# Antibody replacements at a helical site on a HEPN domain-containing protein

An isoleucine stands out among the mostly polar residues of a helical surface on the target, a bacterial HEPN domain-containing protein. The antibody Fv variants compared here are modelled over this residue and its neighbours. All structures and binding outcomes are computer predictions based on a model's assessment of the interface, not measurements.

Target sequence: MNKNDLESLSAIRFNEAKCLLDNGFYHGAYYLCGYSVECALKACIAKTFQQHEFPNKKIVMDSYTHDLSQLLKIANLHQTLQNDLRSDSSLEINWTVVKDWSEQFRYENNISQAMAEQLRDAVGDQNSGVLKWVKAHW

Starting Fv: VH: EVQLVQSGAEVKKPGSSVKVSCKASGGTSKKYFISWVRQAPGQGLEWMGAILMSSGSANYAQKFQGRVTITADESTSTAYMELSSLRSEDTAVYYCARSNLYSYYLDYWGQGTLVTVSS VL: NFMLTQPHSVSESPGKTVTISCTRSSGDIKSNTVQWYQQRPGSAPTTVIYENNKRPSGVPDRFSGSIDSSSNSASLTISGLKTEDEADYYCQSYQSGPYYLIFGGGTKLTVL

A model of the two together, with the target as the first chain:
Amino acid sequence: MNKNDLESLSAIRFNEAKCLLDNGFYHGAYYLCGYSVECALKACIAKTFQQHEFPNKKIVMDSYTHDLSQLLKIANLHQTLQNDLRSDSSLEINWTVVKDWSEQFRYENNISQAMAEQLRDAVGDQNSGVLKWVKAHW
Amino acid sequence: EVQLVQSGAEVKKPGSSVKVSCKASGGTSKKYFISWVRQAPGQGLEWMGAILMSSGSANYAQKFQGRVTITADESTSTAYMELSSLRSEDTAVYYCARSNLYSYYLDYWGQGTLVTVSS
Amino acid sequence: NFMLTQPHSVSESPGKTVTISCTRSSGDIKSNTVQWYQQRPGSAPTTVIYENNKRPSGVPDRFSGSIDSSSNSASLTISGLKTEDEADYYCQSYQSGPYYLIFGGGTKLTVL
Repeated sequence: MNKNDLESLSAIRFNEAKCLLDNGFYHGAYYLCGYSVECALKACIAKTFQQHEFPNKKIVMDSYTHDLSQLLKIANLHQTLQNDLRSDSSLEINWTVVKDWSEQFRYENNISQAMAEQLRDAVGDQNSGVLKWVKAHW
Repeated sequence: EVQLVQSGAEVKKPGSSVKVSCKASGGTSKKYFISWVRQAPGQGLEWMGAILMSSGSANYAQKFQGRVTITADESTSTAYMELSSLRSEDTAVYYCARSNLYSYYLDYWGQGTLVTVSS
Repeated sequence: NFMLTQPHSVSESPGKTVTISCTRSSGDIKSNTVQWYQQRPGSAPTTVIYENNKRPSGVPDRFSGSIDSSSNSASLTISGLKTEDEADYYCQSYQSGPYYLIFGGGTKLTVL
């Protein structure tokens, strides 16, 4: 799957998550919403392979994770995000919600409507959403 | 299990500032908001703002933007609300209340702090 | 941001049923969950309904919450009214990205 495929899949998963949320399928909405950010971060990682490098096996193996904080580091975006968080408290709150997605969908048996809505908005907010932020770097 | 204990009542003059504390005890998570909600005599509940205790990031109601500062000391599980340029209409009971990071209902409330602004 | 509008007061006799409305000014009432708080005089509020229709432990099942998309409103219904139900009731919803709570103006319930 290349960078363009991952970008397209990110948008598809986010739109599917919104549809599931509107129909009361909160666990599915929660999962796909976080997965949209995972795809977007993987697109950022794929960008680094396309430039001038033969893919390192360690980087490829490390990218098989659902840990969004780890994907951010692999994409070389950790410091850029930290700098932007210092000047945007809304983005920091949203990122705190989003980075927990990997742990929450594995250990939380019951995803409430509020939890799914919170992730949808933390991911998708037009001003301080995490997906907007990631897209500025893919 | 979770308890929120606020600082005591205060009497203030117009133009001064007040800083109210809210100490959380019990519970195991650091991932929660402390909201500040005030209630003037005979009036309704008015949300002023909230702080995410783990990050110290705060968001404010537009009405209070520029006059309220909400801070936290995570090491003591204590949130603070400071309201400046006090007027008589700021006379109210000020509540702190907690919500889990992943929810939007205030599941624990402090006892309230009466702030009286009079000349 | 949207507003939540409640009637200023309602009254009803013991044993009867009362419904308190909470109308959202813009956007869909279903887009954000609605909470309900009870506040007795001199006390901090307590939650009676969360996430539209859920009751915390200890809240009797005569308290119920509902959502109506056609009127863009939430409702708190209290059946079998008791004198101890006399209190102020507030609905609350939110916006997120970032966290922002919105309270209704409150309804005084008198039980006569």

Numbering is sequential along each chain, and residues marked heavy or light belong to the antibody. At the start, heavy Phe33 and Ser57 cover target Ile93, while heavy Lys31 forms a salt bridge with target Asp100. The light chain hydrogen-bonds to target Gln113, Glu117 and Asp121. Each mutant is built on the best design so far and compared with it.

## Light lysine 30 to histidine

Changing light lysine 30 to histidine leaves predicted binding about the same. Both residues hydrogen-bond to target Gln113 through the CDR-L1 backbone, which probably makes the side chain unimportant. Lysine stays.

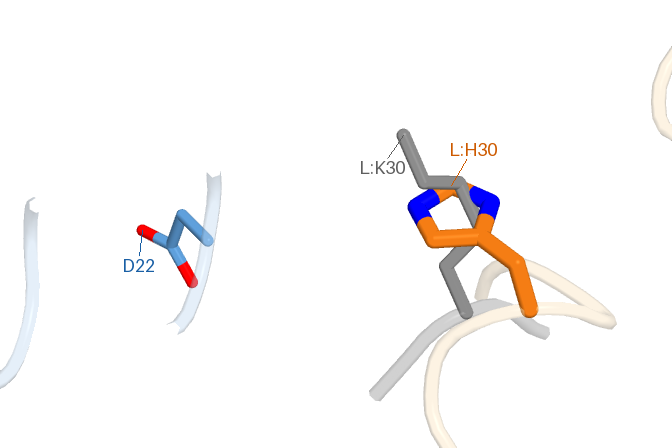
Light lysine 30 to histidine, with the old side chain in gray, the new one in orange and target Asp22 in blue. Here and below, any dashes link polar atoms that lie close in one sampled model; the discussion ignores those that don't recur across predictions.

## Heavy serine 57 to alanine

The replacement of heavy serine 57 to alanine is predicted to boost binding. This CDR-H2 residue gives up a hydrogen bond to target Glu92 but still rests against Ser89, Glu92 and Ile93. A small nonpolar group may suit this spot better than a hydroxyl, which must shed water to enter it. This mutant becomes the best design so far.

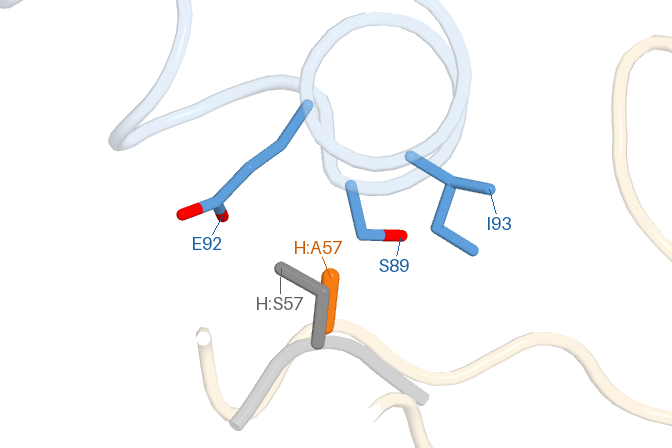
Heavy serine 57 to alanine, beside target Ser89, Glu92 and Ile93.

## Heavy serine 55 to glycine and light serine 96 to glutamine

Together, heavy serine 55 to glycine and light serine 96 to glutamine are predicted to diminish binding sharply. The glycine in CDR-H2 loses nearly all contact with target Glu92. The glutamine in CDR-L3 still lies against target Asp121, but without serine's hydrogen bond. Either replacement could be responsible, and neither is kept.

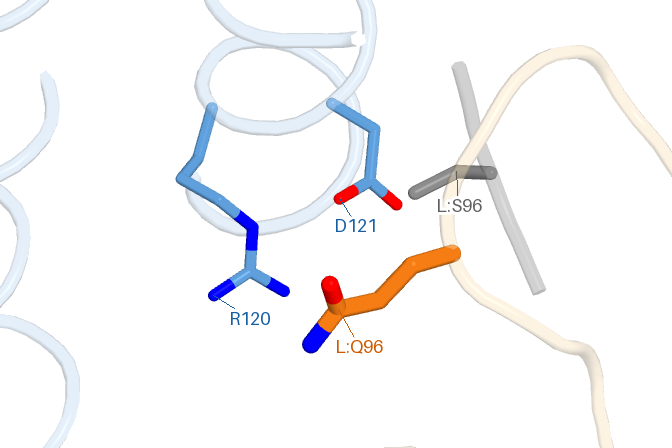
Light serine 96 to glutamine near target Arg120 and Asp121, with the old binder laid onto the new pose.

## Heavy alanine 57 to threonine

Predicted binding is greatly diminished on changing heavy alanine 57 to threonine. Threonine touches target Ser89 and Ile93 and hydrogen-bonds to Glu92, while nearby heavy Ser55 loses its packing against that glutamate. Serine and threonine both make this bond and both trail alanine, suggesting that close fit matters more and that a branched side chain crowds the site. Alanine stays.

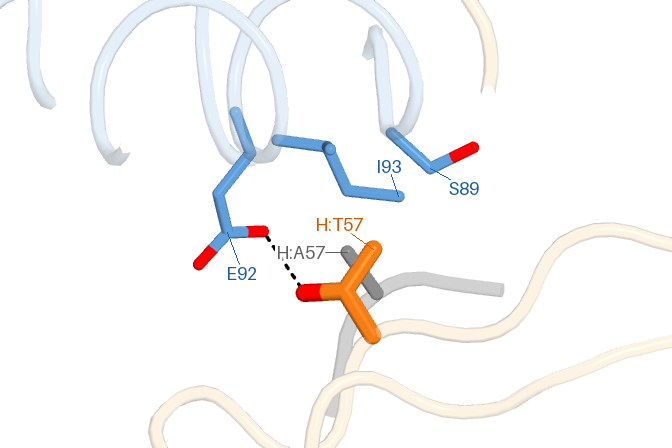
Heavy alanine 57 to threonine, with target Ser89, Glu92 and Ile93.

## Heavy alanine 57 to threonine and heavy alanine 58 to proline

Pairing heavy alanine 57 to threonine with heavy alanine 58 to proline is expected to diminish binding severely. Threonine makes the same contacts as before. Proline, which has no backbone NH, loses the main-chain hydrogen bond from heavy Ala58 to target Ser89. Since threonine alone is so costly, proline's share is unclear. Both are dropped.

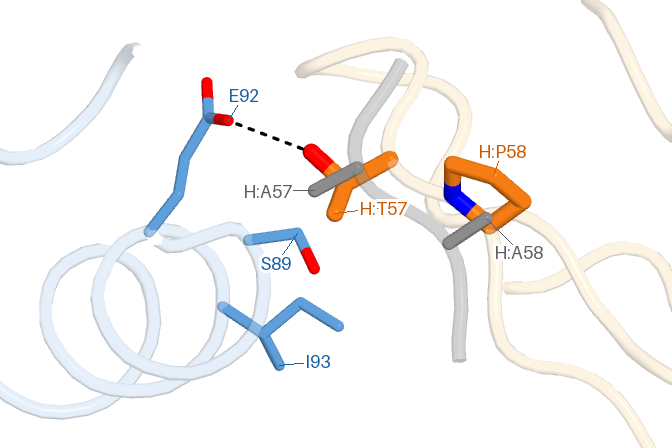
Heavy alanine 57 to threonine and heavy alanine 58 to proline, with target Ser89, Glu92 and Ile93.

## Light lysine 30 to arginine and light asparagine 32 to tyrosine

With light lysine 30 to arginine and light asparagine 32 to tyrosine, computed binding hardly moves. Arginine keeps the backbone bond to target Gln113, and tyrosine, like asparagine, only grazes the target. Light Ser31 and Asn52 gain hydrogen bonds to target Arg120 and Gln113, perhaps offset by lost contacts with target Ala114 and Asp121. The pair is not carried forward.

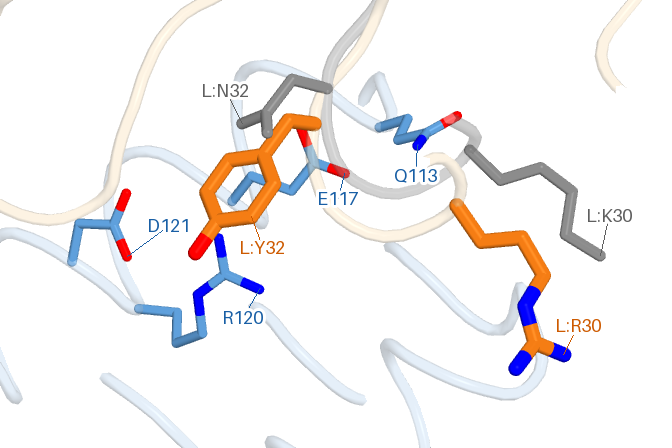
Light lysine 30 to arginine and light asparagine 32 to tyrosine, with target Gln113, Glu117, Arg120 and Asp121.

## Light tyrosine 94 to phenylalanine and light serine 96 to threonine

The mutant combining light tyrosine 94 to phenylalanine and light serine 96 to threonine is predicted to diminish binding. These CDR-L3 positions still touch target Glu117 and Asp121, respectively, but both hydrogen bonds disappear. Covering two carboxylates while withdrawing their hydroxyl partners may explain the loss, though the separate effects are unknown. Neither is retained.

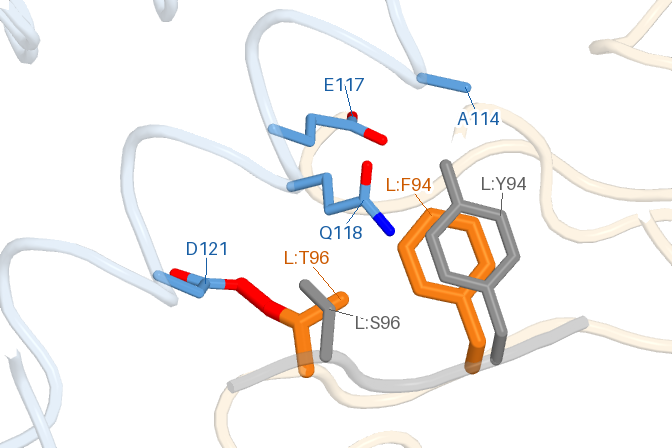
Light tyrosine 94 to phenylalanine and light serine 96 to threonine, with target Ala114, Glu117, Gln118 and Asp121.

## Light glutamine 95 to glutamate

Switching light glutamine 95 to glutamate has little effect on predicted binding. Neither residue makes a lasting target contact from this CDR-L3 position. Elsewhere, heavy-chain packing against target Ala114 and Met115 is lost, as is the bond from light Ser96 to target Asp121, so these contacts appear dispensable. Glutamine stays.

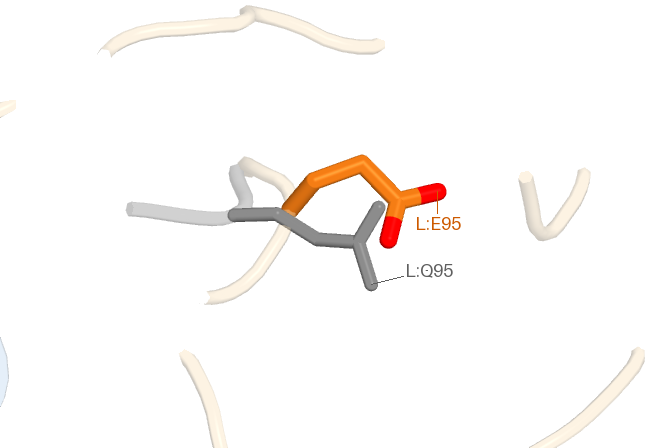
Light glutamine 95 to glutamate, with no target residue close enough to draw.

## Light asparagine 32 to phenylalanine

Modelled binding holds level on changing light asparagine 32 to phenylalanine. Asparagine only brushes target Gln113 and Glu117, whereas phenylalanine bonds to Glu117 through its backbone. Other contacts come and go, but the ring finds no steady packing partner, which may be why its bulk adds nothing. The replacement is set aside.

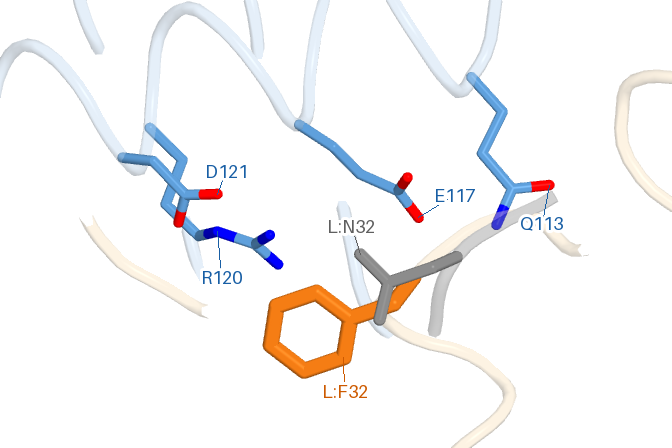
Light asparagine 32 to phenylalanine, near target Gln113, Glu117, Arg120 and Asp121.

## Heavy phenylalanine 33 to asparagine and heavy tyrosine 102 to leucine

Heavy phenylalanine 33 to asparagine, made with heavy tyrosine 102 to leucine, is predicted to diminish binding drastically. In the best design so far, the CDR-H1 phenylalanine covers target Ile93 and the CDR-H3 tyrosine lies against target Gln104 and Met115. The mutant cannot be placed reliably on the target, so its contacts are unknown. Losing hydrophobic cover over Ile93 is one possible cause. Both replacements are discarded.

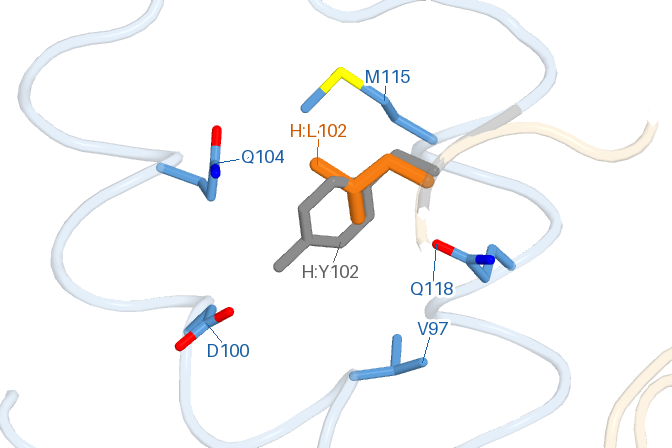
Heavy tyrosine 102 to leucine, with target Val97, Asp100, Gln104, Met115 and Gln118.

## Heavy alanine 57 to leucine and light lysine 30 to leucine

Combining heavy alanine 57 to leucine with light lysine 30 to leucine strongly diminishes predicted binding. No dependable arrangement of the complex emerges. Light position 30 tolerates histidine and arginine, so the likelier explanation, though unproven, is that leucine overfills alanine's place against target Ser89, Glu92 and Ile93. Neither is kept.

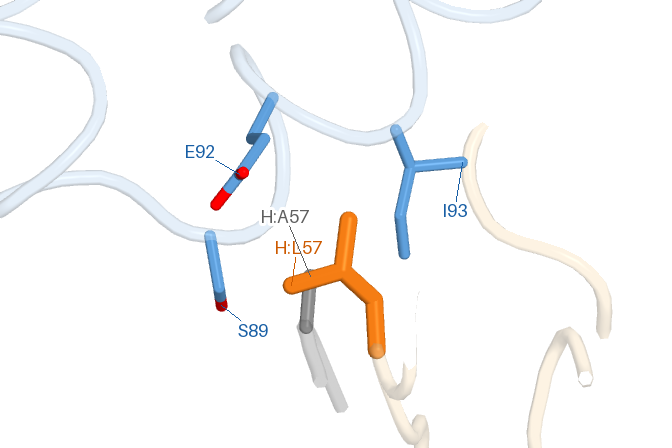
Heavy alanine 57 to leucine, with target Ser89, Glu92 and Ile93.

## Light tyrosine 94 to arginine and light proline 98 to alanine

Light tyrosine 94 to arginine plus light proline 98 to alanine is predicted to leave binding essentially unchanged. Arginine trades tyrosine's hydrogen bond to target Glu117 for a salt bridge with Asp121, a natural match for this acidic patch. Alanine retains little of proline's contact with target Ser90. Gain and loss may cancel, and the pair is not adopted.

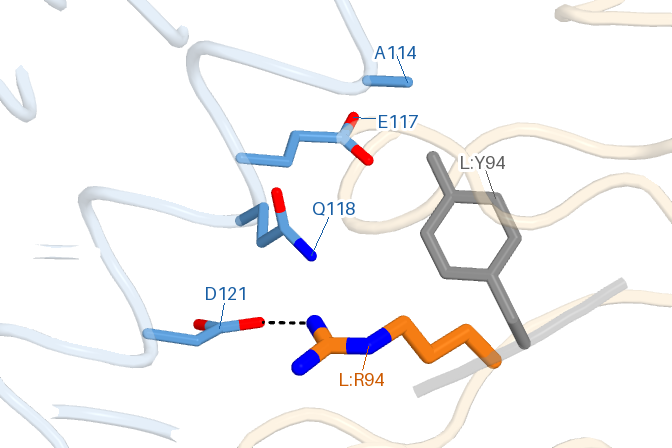
Light tyrosine 94 to arginine, with target Ala114, Glu117, Gln118 and Asp121.

## Heavy methionine 53 to isoleucine and heavy alanine 57 to threonine

For heavy methionine 53 to isoleucine with heavy alanine 57 to threonine, the prediction is much diminished binding. Neither residue at heavy position 53 engages the target consistently. Threonine keeps alanine's packing partners and again bonds to target Glu92. Its poor showing alone makes it the probable cause, and both replacements are dropped.

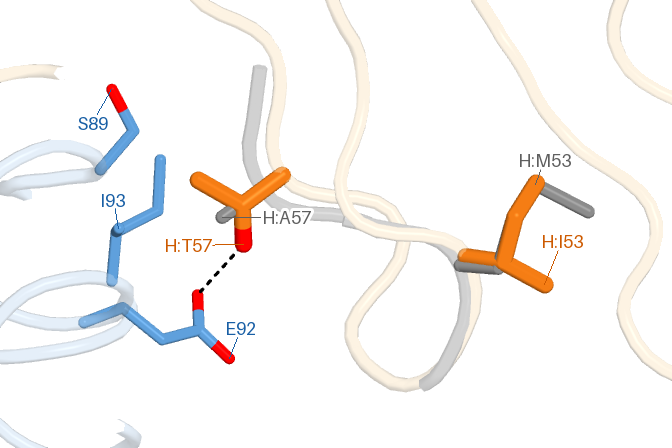
Heavy methionine 53 to isoleucine and heavy alanine 57 to threonine, with target Ser89, Glu92 and Ile93.

## Heavy leucine 52 to valine and heavy tyrosine 102 to glycine

Together, heavy leucine 52 to valine and heavy tyrosine 102 to glycine are predicted to boost binding. The shorter valine in CDR-H2 still touches target Ile93 but no longer reaches Thr96. Glycine exchanges tyrosine's packing against target Gln104 and Met115 for main-chain hydrogen bonds to the Met115 backbone and to Gln118. Heavy Lys31 also gains a salt bridge with target Glu103, while heavy Leu101 loses its bond to target Gln118 and settles against Asp100.

Removing the ring may let CDR-H3 approach more closely, although neither replacement is tested alone. This mutant becomes the best design so far.

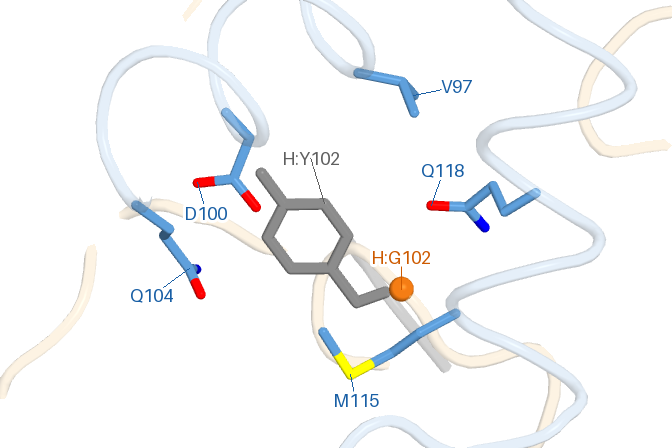
Heavy tyrosine 102 to glycine, with target Val97, Asp100, Gln104, Met115 and Gln118.

## Heavy valine 52 to leucine and light proline 98 to threonine

Changing heavy valine 52 to leucine and light proline 98 to threonine boosts predicted binding. The restored leucine regains target Thr96. Threonine preserves proline's contacts with target Ser90, Ile93 and Asn94 and adds a hydrogen bond to Asn94. Its methyl and hydroxyl groups plausibly suit this partly polar patch, but leucine's longer reach could contribute too. Both enter the best design so far.

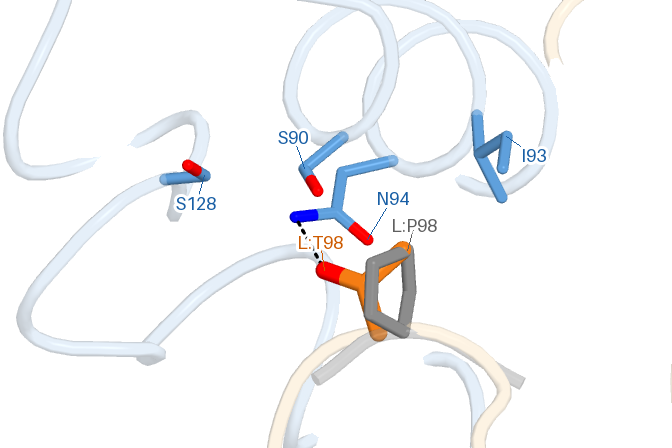
Light proline 98 to threonine, with target Ser90, Ile93, Asn94 and Ser128.

## Heavy leucine 101 to tyrosine and light glycine 97 to histidine

The mutant with heavy leucine 101 to tyrosine and light glycine 97 to histidine is expected to diminish binding steeply. Where leucine touches target Asp100, tyrosine packs against and hydrogen-bonds to Thr96, Val97 and Asp100. Histidine keeps glycine's backbone bond to target Asp121. However, heavy Lys31 loses its salt bridge with target Glu103, and heavy Ser103 and light Ser31 lose backbone bonds to target Gln118 and Arg120. The added bulk may disturb the wider fit. Neither is kept.

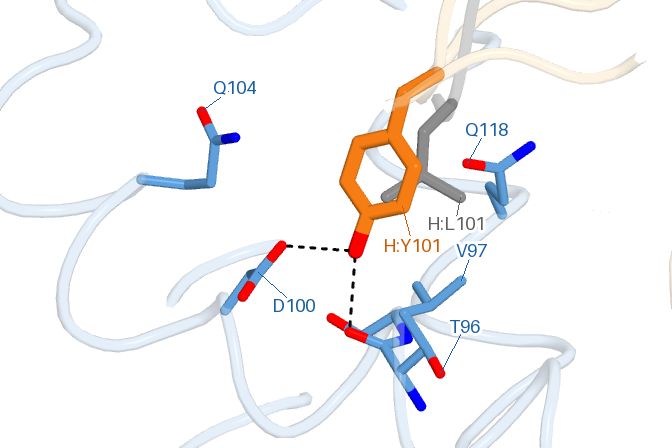
Heavy leucine 101 to tyrosine, with target Thr96, Val97, Asp100, Gln104 and Gln118.

## Heavy Ala57, heavy Gly102 and light Thr98 together

The best design overall carries heavy serine 57 to alanine, heavy tyrosine 102 to glycine and light proline 98 to threonine. The combination is predicted to boost binding greatly over the start, and its interface is modelled with confidence.

Final Fv: VH: EVQLVQSGAEVKKPGSSVKVSCKASGGTSKKYFISWVRQAPGQGLEWMGAILMSSGAANYAQKFQGRVTITADESTSTAYMELSSLRSEDTAVYYCARSNLGSYYLDYWGQGTLVTVSS VL: NFMLTQPHSVSESPGKTVTISCTRSSGDIKSNTVQWYQQRPGSAPTTVIYENNKRPSGVPDRFSGSIDSSSNSASLTISGLKTEDEADYYCQSYQSGTYYLIFGGGTKLTVL

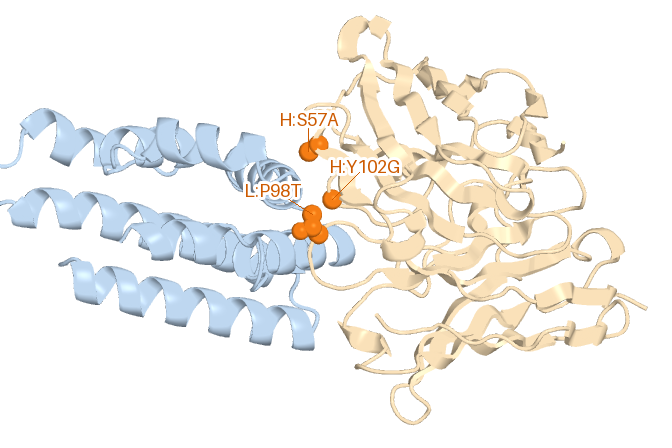
The whole final complex, with the target in pale blue, the binder in pale orange and side chains that differ from the start as orange spheres.

## What the target wants from a binder

The predictions favor close packing around target Ile93, supplied by aromatic heavy Phe33, aliphatic heavy Leu52 and small heavy Ala57. Only the alanine has a benefit shown in isolation. Light Thr98 borders the same patch and offers a hydroxyl to target Asn94.

Near target Met115 and Gln118, the favored designs bond through the CDR-H3 backbone, with glycine at heavy position 102. They meet the acidic residues with positive charges or hydrogen-bond donors: heavy Lys31 for target Asp100 and Glu103, and light Tyr94 for target Glu117. Light positions 30, 32 and 95 accept the replacements tried without gain.

The predictions argue against anything larger than alanine at heavy position 57. Paired replacements also suggest caution about removing the heavy Phe33 ring, shrinking heavy Ser55, losing the hydrogen bonds of light positions 94 and 96 together, or enlarging heavy Leu101 and light Gly97. An extra hydrogen bond appears to help only when the surrounding fit is preserved.